Biochemist: The target is a Knr4/Smi1-like domain-containing protein from Enterobacterales.

Target sequence: MTDRAMMYQKYLYSGFSFPDSFINYVSQSELEDIEPWWLFCSSSNYVDFWCEKVRELYPERKLIPFANWRYSDDIVCFDGEDTSGNPKVYYVHAFASSGWEDRGYTDDFTEWLKIASLESARNKEERAEDDV

Starting minibinder: SEEIKERLRAELRRLMRGHMALLAAYDYAKENIGLTEEEEREYQREFADYDRQSKEVIRELAAQ

A model of the two together, with the target as the first chain:
Amino acid sequence: MTDRAMMYQKYLYSGFSFPDSFINYVSQSELEDIEPWWLFCSSSNYVDFWCEKVRELYPERKLIPFANWRYSDDIVCFDGEDTSGNPKVYYVHAFASSGWEDRGYTDDFTEWLKIASLESARNKEERAEDDV
Amino acid sequence: SEEIKERLRAELRRLMRGHMALLAAYDYAKENIGLTEEEEREYQREFADYDRQSKEVIRELAAQ
């Protein structure tokens, strides 16, 4: 497990393991540019902050937050109760009332990353058009 | 009331964004400049203040 994945060690729920796709992604020396999505594992302080706050906000769920759409309330979390080794990824609105935070999901990290990459490309295109 | 809940959510958003910005400043200073013991204590005091305020707002939201 890489230094980035090791930041999560004390927050992993019983039976949960990160999917190989996530491990491989965060093991790269240079991550793909998916701005405005960004991963919390850029710093252990961000991992600690979000893991702790999500537990305070949604104590009845087992969520492992790993990315945010920058300047928004939207985060994505692994299903920490999923023991398959390929957990679902939930879209969570971080400040919604309990029971109203859930905004969808992808079947796994690979699907999320494909979608995030397309969203990033579209966002960069829209920004370039606004600058013209 | 919904007005009270919305005000609390806005306050929580402000607090968490401020806490994150302070974490970014702290990481940068520690890794690129260095921190004195006094500076380290001041950062930790500010982190604790943000955390205390966030916890109170979360508690108030849960009570609504």

Structural biologist: Every structure and binding effect here is predicted by computation, not measured.

Biochemist: Suppose I say R13L+D27T+D51Y in the binder impairs recognition of the target. True?

Structural biologist: True, predicted recognition falls sharply. The edits remove salt bridges from R13 to target D73 and D51 to target K53, and replace D27, which hydrogen-bonds to target S43 and N45. The mutant cannot be placed reliably, and no single edit can be blamed.

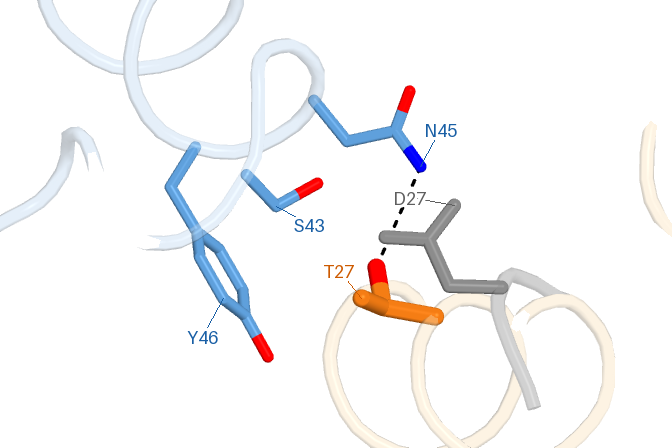
D27T near target S43, N45 and Y46, with the old side chain gray, the new one orange and target residues blue. These views use one predicted model apiece and draw its polar contacts as dashes; the text follows the consensus of the predictions, so the two can differ.

Biochemist: Where does M20F stand against the baseline, our best design so far?

Structural biologist: Behind in predicted binding. M20, on the binder's first helix, nestles among target W38, Y46, F49 and W50. Phenylalanine loses W50, perhaps because a rigid ring fits less readily than flexible methionine.

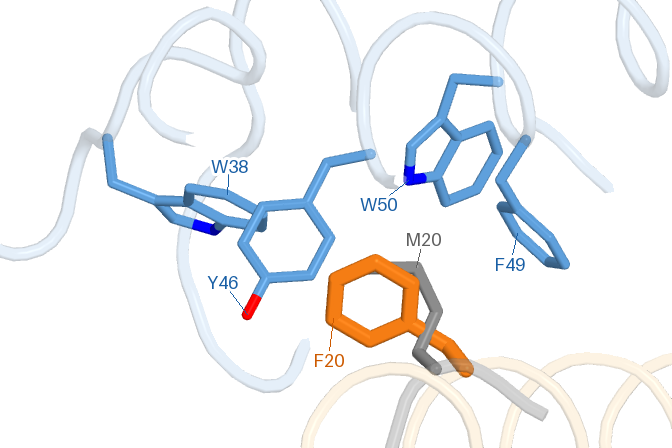
M20F with target W38, Y46, F49 and W50.

Biochemist: How does M20W+Y26L change binding?

Structural biologist: It erodes predicted binding. Tryptophan keeps methionine's partners and adds target F95, while position 26 loses a marginal contact with target N45. The binder shifts, parting its L12 from target F95 and its R9 from target S97, possibly to accommodate the larger ring.

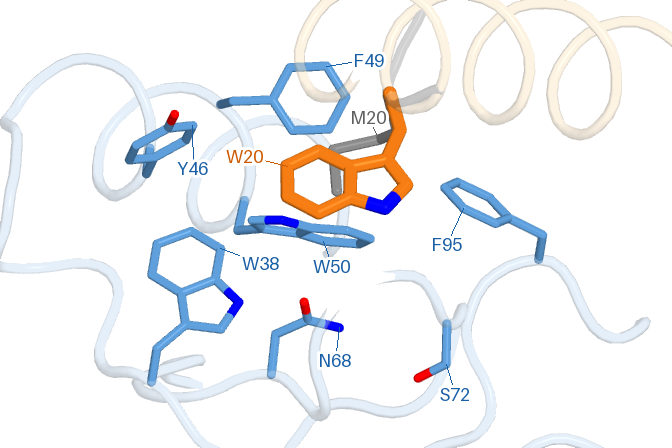
M20W, with the old binder laid onto the new pose, among target W38, Y46, F49, W50 and F95.

Biochemist: D27Y would impair recognition. True?

Structural biologist: True, and severely, in the prediction. Tyrosine merely rests against target S43, giving up aspartate's hydrogen bonds to S43 and N45. This spot seems to suit a small hydrogen-bond acceptor.

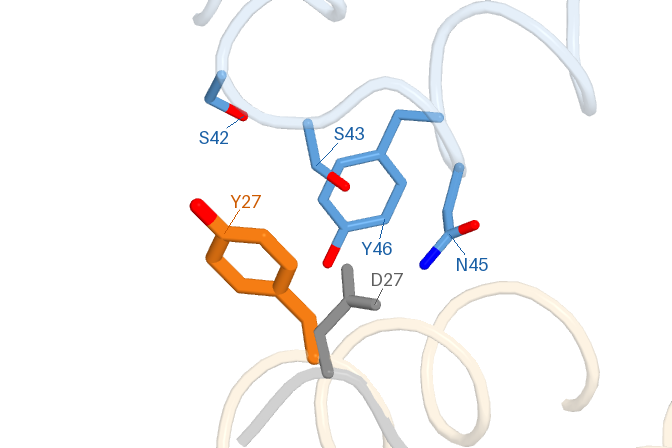
D27Y beside target S43 and N45.

Biochemist: Where does R17K stand?

Structural biologist: Ahead in predicted binding, so it becomes the baseline. Lysine keeps the salt bridge to target D73 but drops arginine's hydrogen bond to the backbone of target Y71. The contacts don't explain the gain.

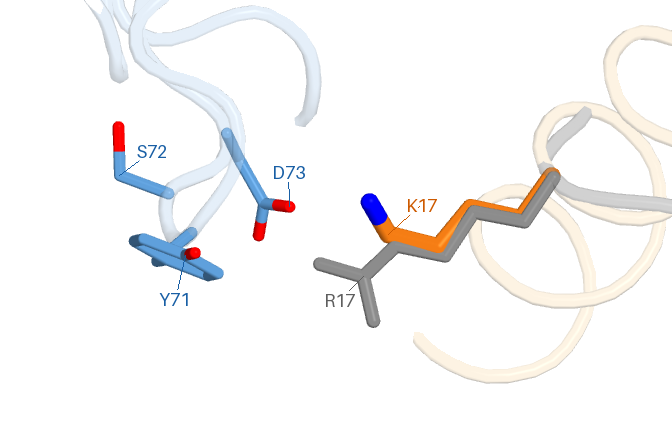
R17K near target Y71 and D73.

Biochemist: What does D51Y do by itself?

Structural biologist: It greatly erodes predicted binding, leaving no dependable placement. D51, on the binder's second helix, pairs with target K53 despite the nearby negative charge of target E56. Lost charge, added bulk or both could be responsible.

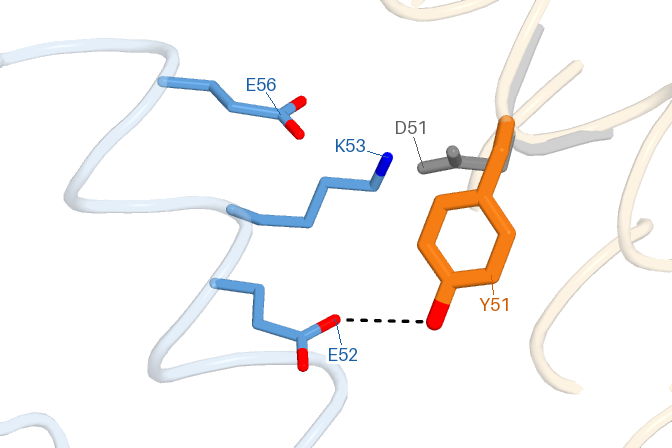
D51Y near target K53 and E56.

Biochemist: R13M would impair recognition. True?

Structural biologist: True, predicted recognition weakens. Methionine still lies against target F95 but cannot form the salt bridge to target D73, and binder M20 loses target W50. Arginine probably suits this site by offering both a greasy stem and a charged tip.

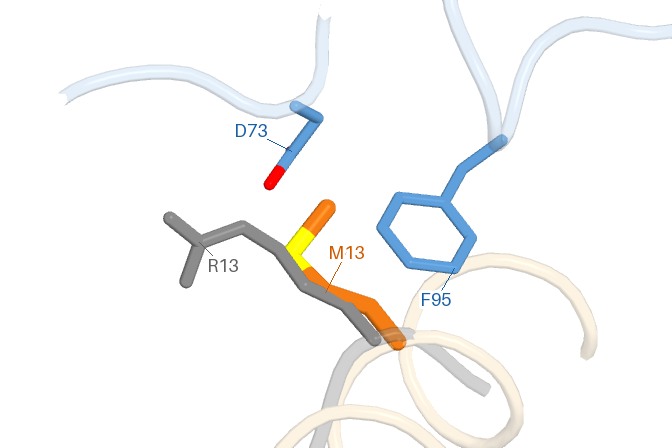
R13M with target D73 and F95.

Biochemist: Where does L12F+R13N+K55H fall?

Structural biologist: Far behind in predicted binding, with its position unresolved. In the baseline, L12 and R13 touch target F95, and R13 and K55 form salt bridges with target D73 and E56. Losing those charges plausibly hurts, but the edits aren't separable.

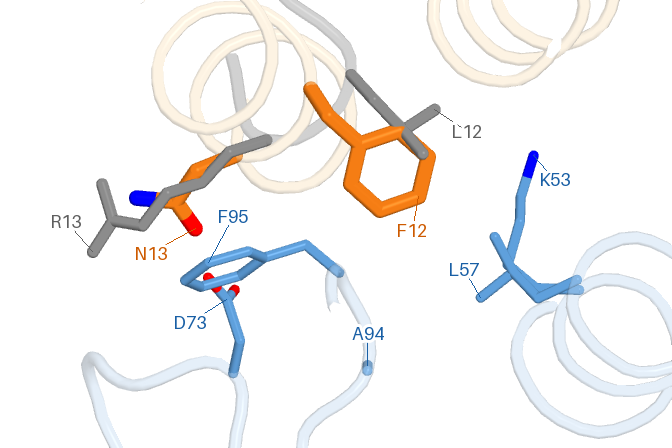
L12F+R13N near target L57, D73 and F95.

Biochemist: How does R13Y+H19R change binding?

Structural biologist: It sharply erodes predicted binding, and no trustworthy arrangement emerges. The mutant again removes the charge facing target D73, and also replaces the histidine lying against target F49. Either could contribute.

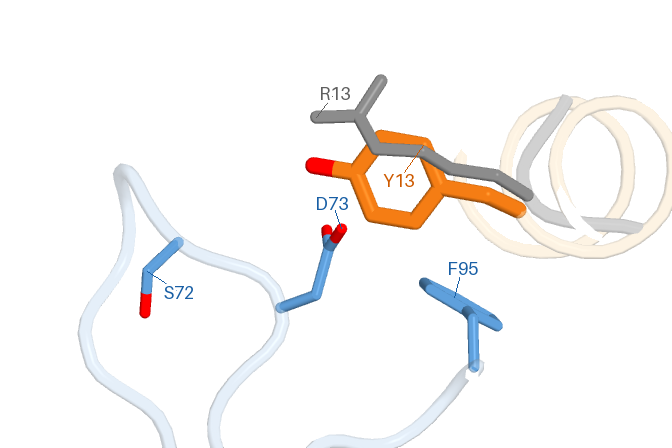
R13Y, laid onto the earlier design's pose, near target D73 and F95.

Biochemist: H19V+M20Y would impair recognition. True?

Structural biologist: True, predicted recognition drops steeply, and the docking is uncertain. Both original residues touch target F49. Every mutant with a ring at binder position 20 has fallen behind, suggesting a poor fit, though H19V may share the blame.

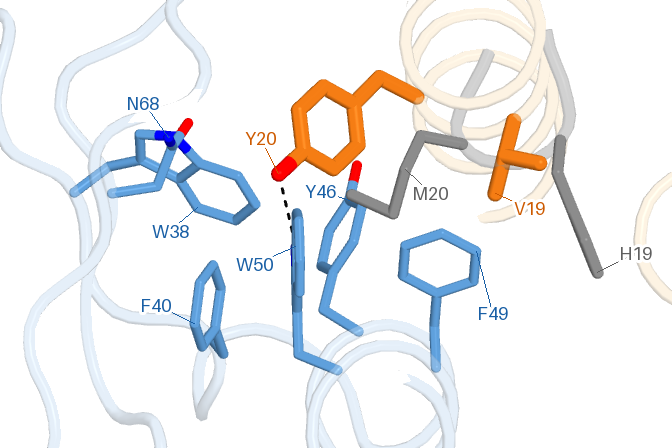
H19V+M20Y among target W38, Y46, F49 and W50.

Biochemist: Where does M16F+M20L+E60Q stand?

Structural biologist: Ahead in predicted binding, and all three edits carry forward. F16 retains methionine's contacts with target F49, W50, K53 and F95 and also reaches L57. L20 keeps target Y46, F49 and W50 but releases W38. Position 60 has no lasting contact before or after. Fuller hydrophobic packing at 16 may help, but no mutant isolates it.

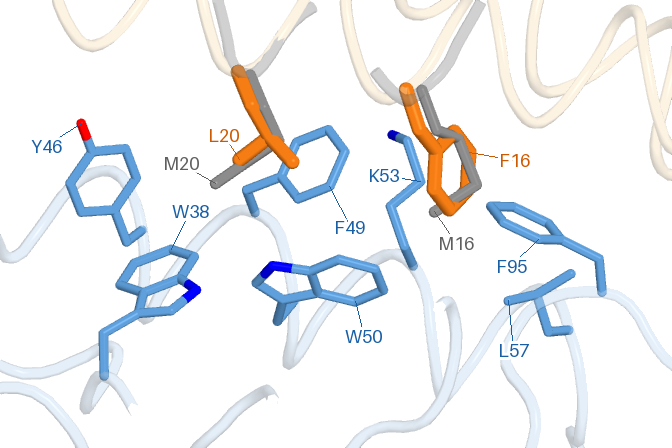
M16F+M20L with target Y46, F49, W50, L57 and F95.

Biochemist: What does L12K+D51N do to binding?

Structural biologist: It erodes predicted binding heavily. Position 12 leaves target F95 for L57, and the salt bridge from 51 to target K53 becomes a hydrogen bond. Binder R9 also loses its hydrogen bonds to target S97 and the F95 backbone. Both hydrophobic and charge pairing probably suffer.

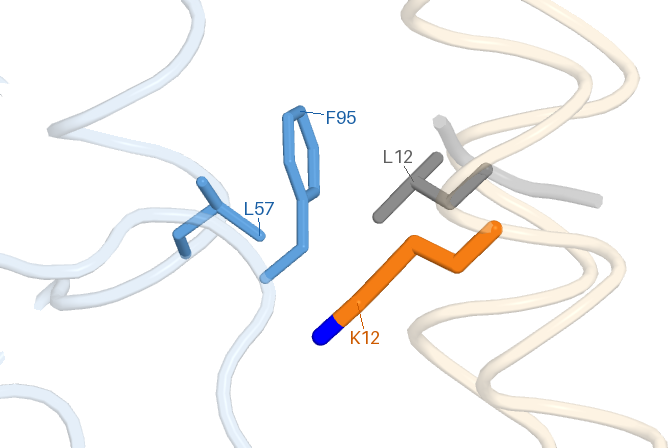
L12K near target L57 and F95.

Biochemist: R9L would impair recognition. True?

Structural biologist: Not true; predicted recognition holds about steady, and the baseline stays. Leucine trades those same hydrogen bonds for contact with target A96 while still touching F95. Nonpolar contact apparently compensates.

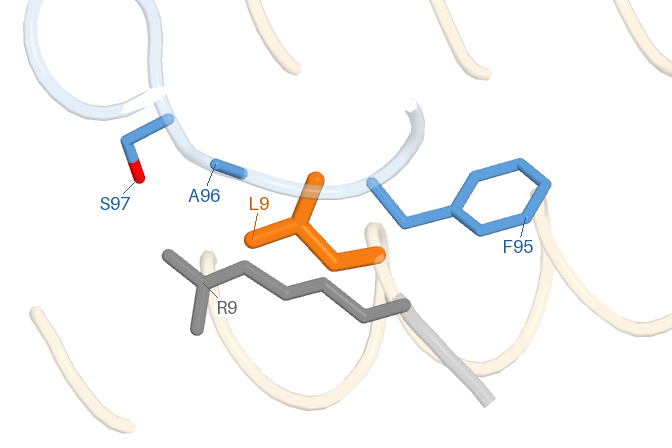
R9L beside target F95, A96 and S97.

Biochemist: Where does L23I+A24G stand?

Structural biologist: Ahead in predicted binding, making it the new baseline. Isoleucine keeps leucine's partners, target N45, Y46 and F49. Where alanine only grazes Y46, glycine forms a backbone hydrogen bond to it. Removing the methyl may allow a closer approach, though I23 could also contribute.

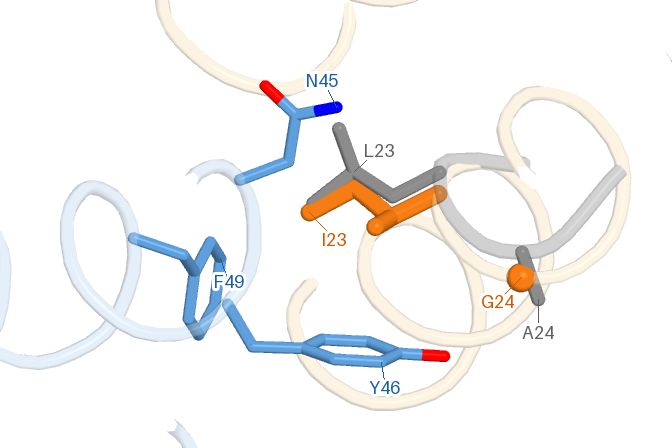
L23I+A24G with target N45, Y46 and F49.

Biochemist: How does K17R+A21E+D49S change binding?

Structural biologist: It leaves predicted binding about as is, so the baseline stands. K17 now only brushes target D73, and arginine restores the salt bridge; binder positions 21 and 49 stay clear of the target. Lysine's earlier advantage may depend on context.

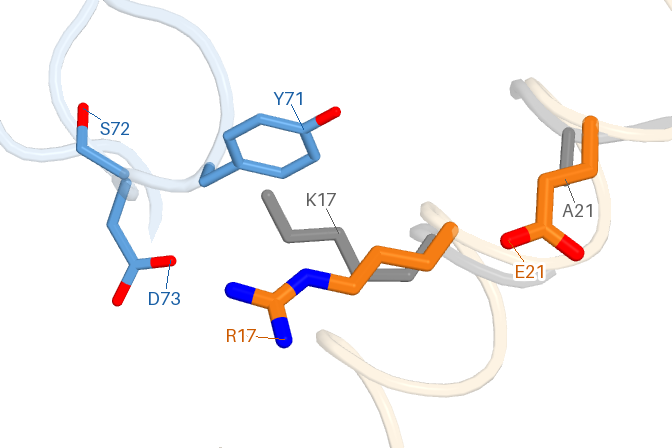
K17R+A21E near target Y71 and D73.

Biochemist: R9N+L12Y would impair recognition. True?

Structural biologist: True, predicted recognition declines. N9 loses target F95. Y12 keeps it, reaches target L57 and hydrogen-bonds to target E56, but binder F16 loses L57 and binder D51 loses its salt bridge to target K53. The new contacts may come at the expense of better ones.

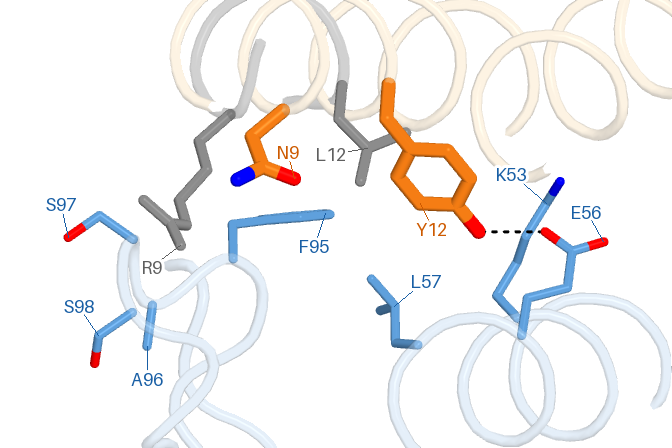
R9N+L12Y near target K53, E56, L57 and F95.

Biochemist: Which design is best overall?

Structural biologist: The one carrying M16F+R17K+M20L+L23I+A24G+E60Q. Its predicted binding is far better than the start's, and its interface is modelled with confidence.

Final sequence: SEEIKERLRAELRRLFKGHLALIGAYDYAKENIGLTEEEEREYQREFADYDRQSKEVIRQLAAQ

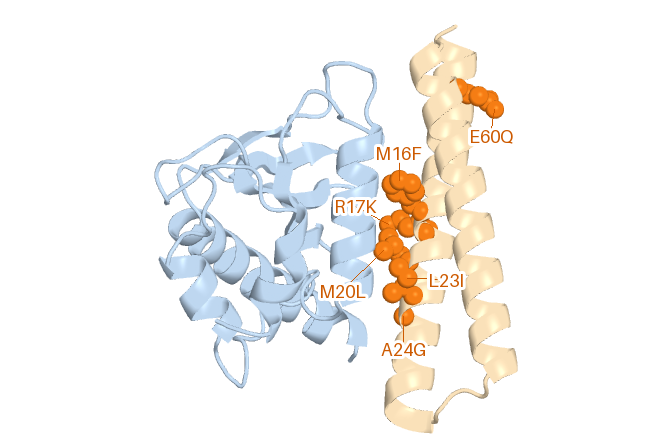
The final complex, with the target pale blue, the binder pale orange and side chains differing from the start as orange spheres.

Biochemist: What does this target want from a binder?

Structural biologist: The predictions favor a hydrophobic stripe on the binder's first helix, covering target Y46, F49, W50 and F95: leucine at 12, phenylalanine at 16, leucine at 20 and isoleucine at 23, with histidine at 19 alongside and glycine at 24. Several of these arrive together, so their individual worth is uncertain. On the second helix, I58 meets target E56 and L57.

Around that core, they favor polar partners: R13 for target D73, D27 for target S43 and N45, D51 for target K53, and K55 for target E56. Binder position 9 accepts arginine or leucine, and 17 lysine or arginine. They disfavor aromatic rings at 20, tyrosine at 27 or 51, and losing the positive charge at 13.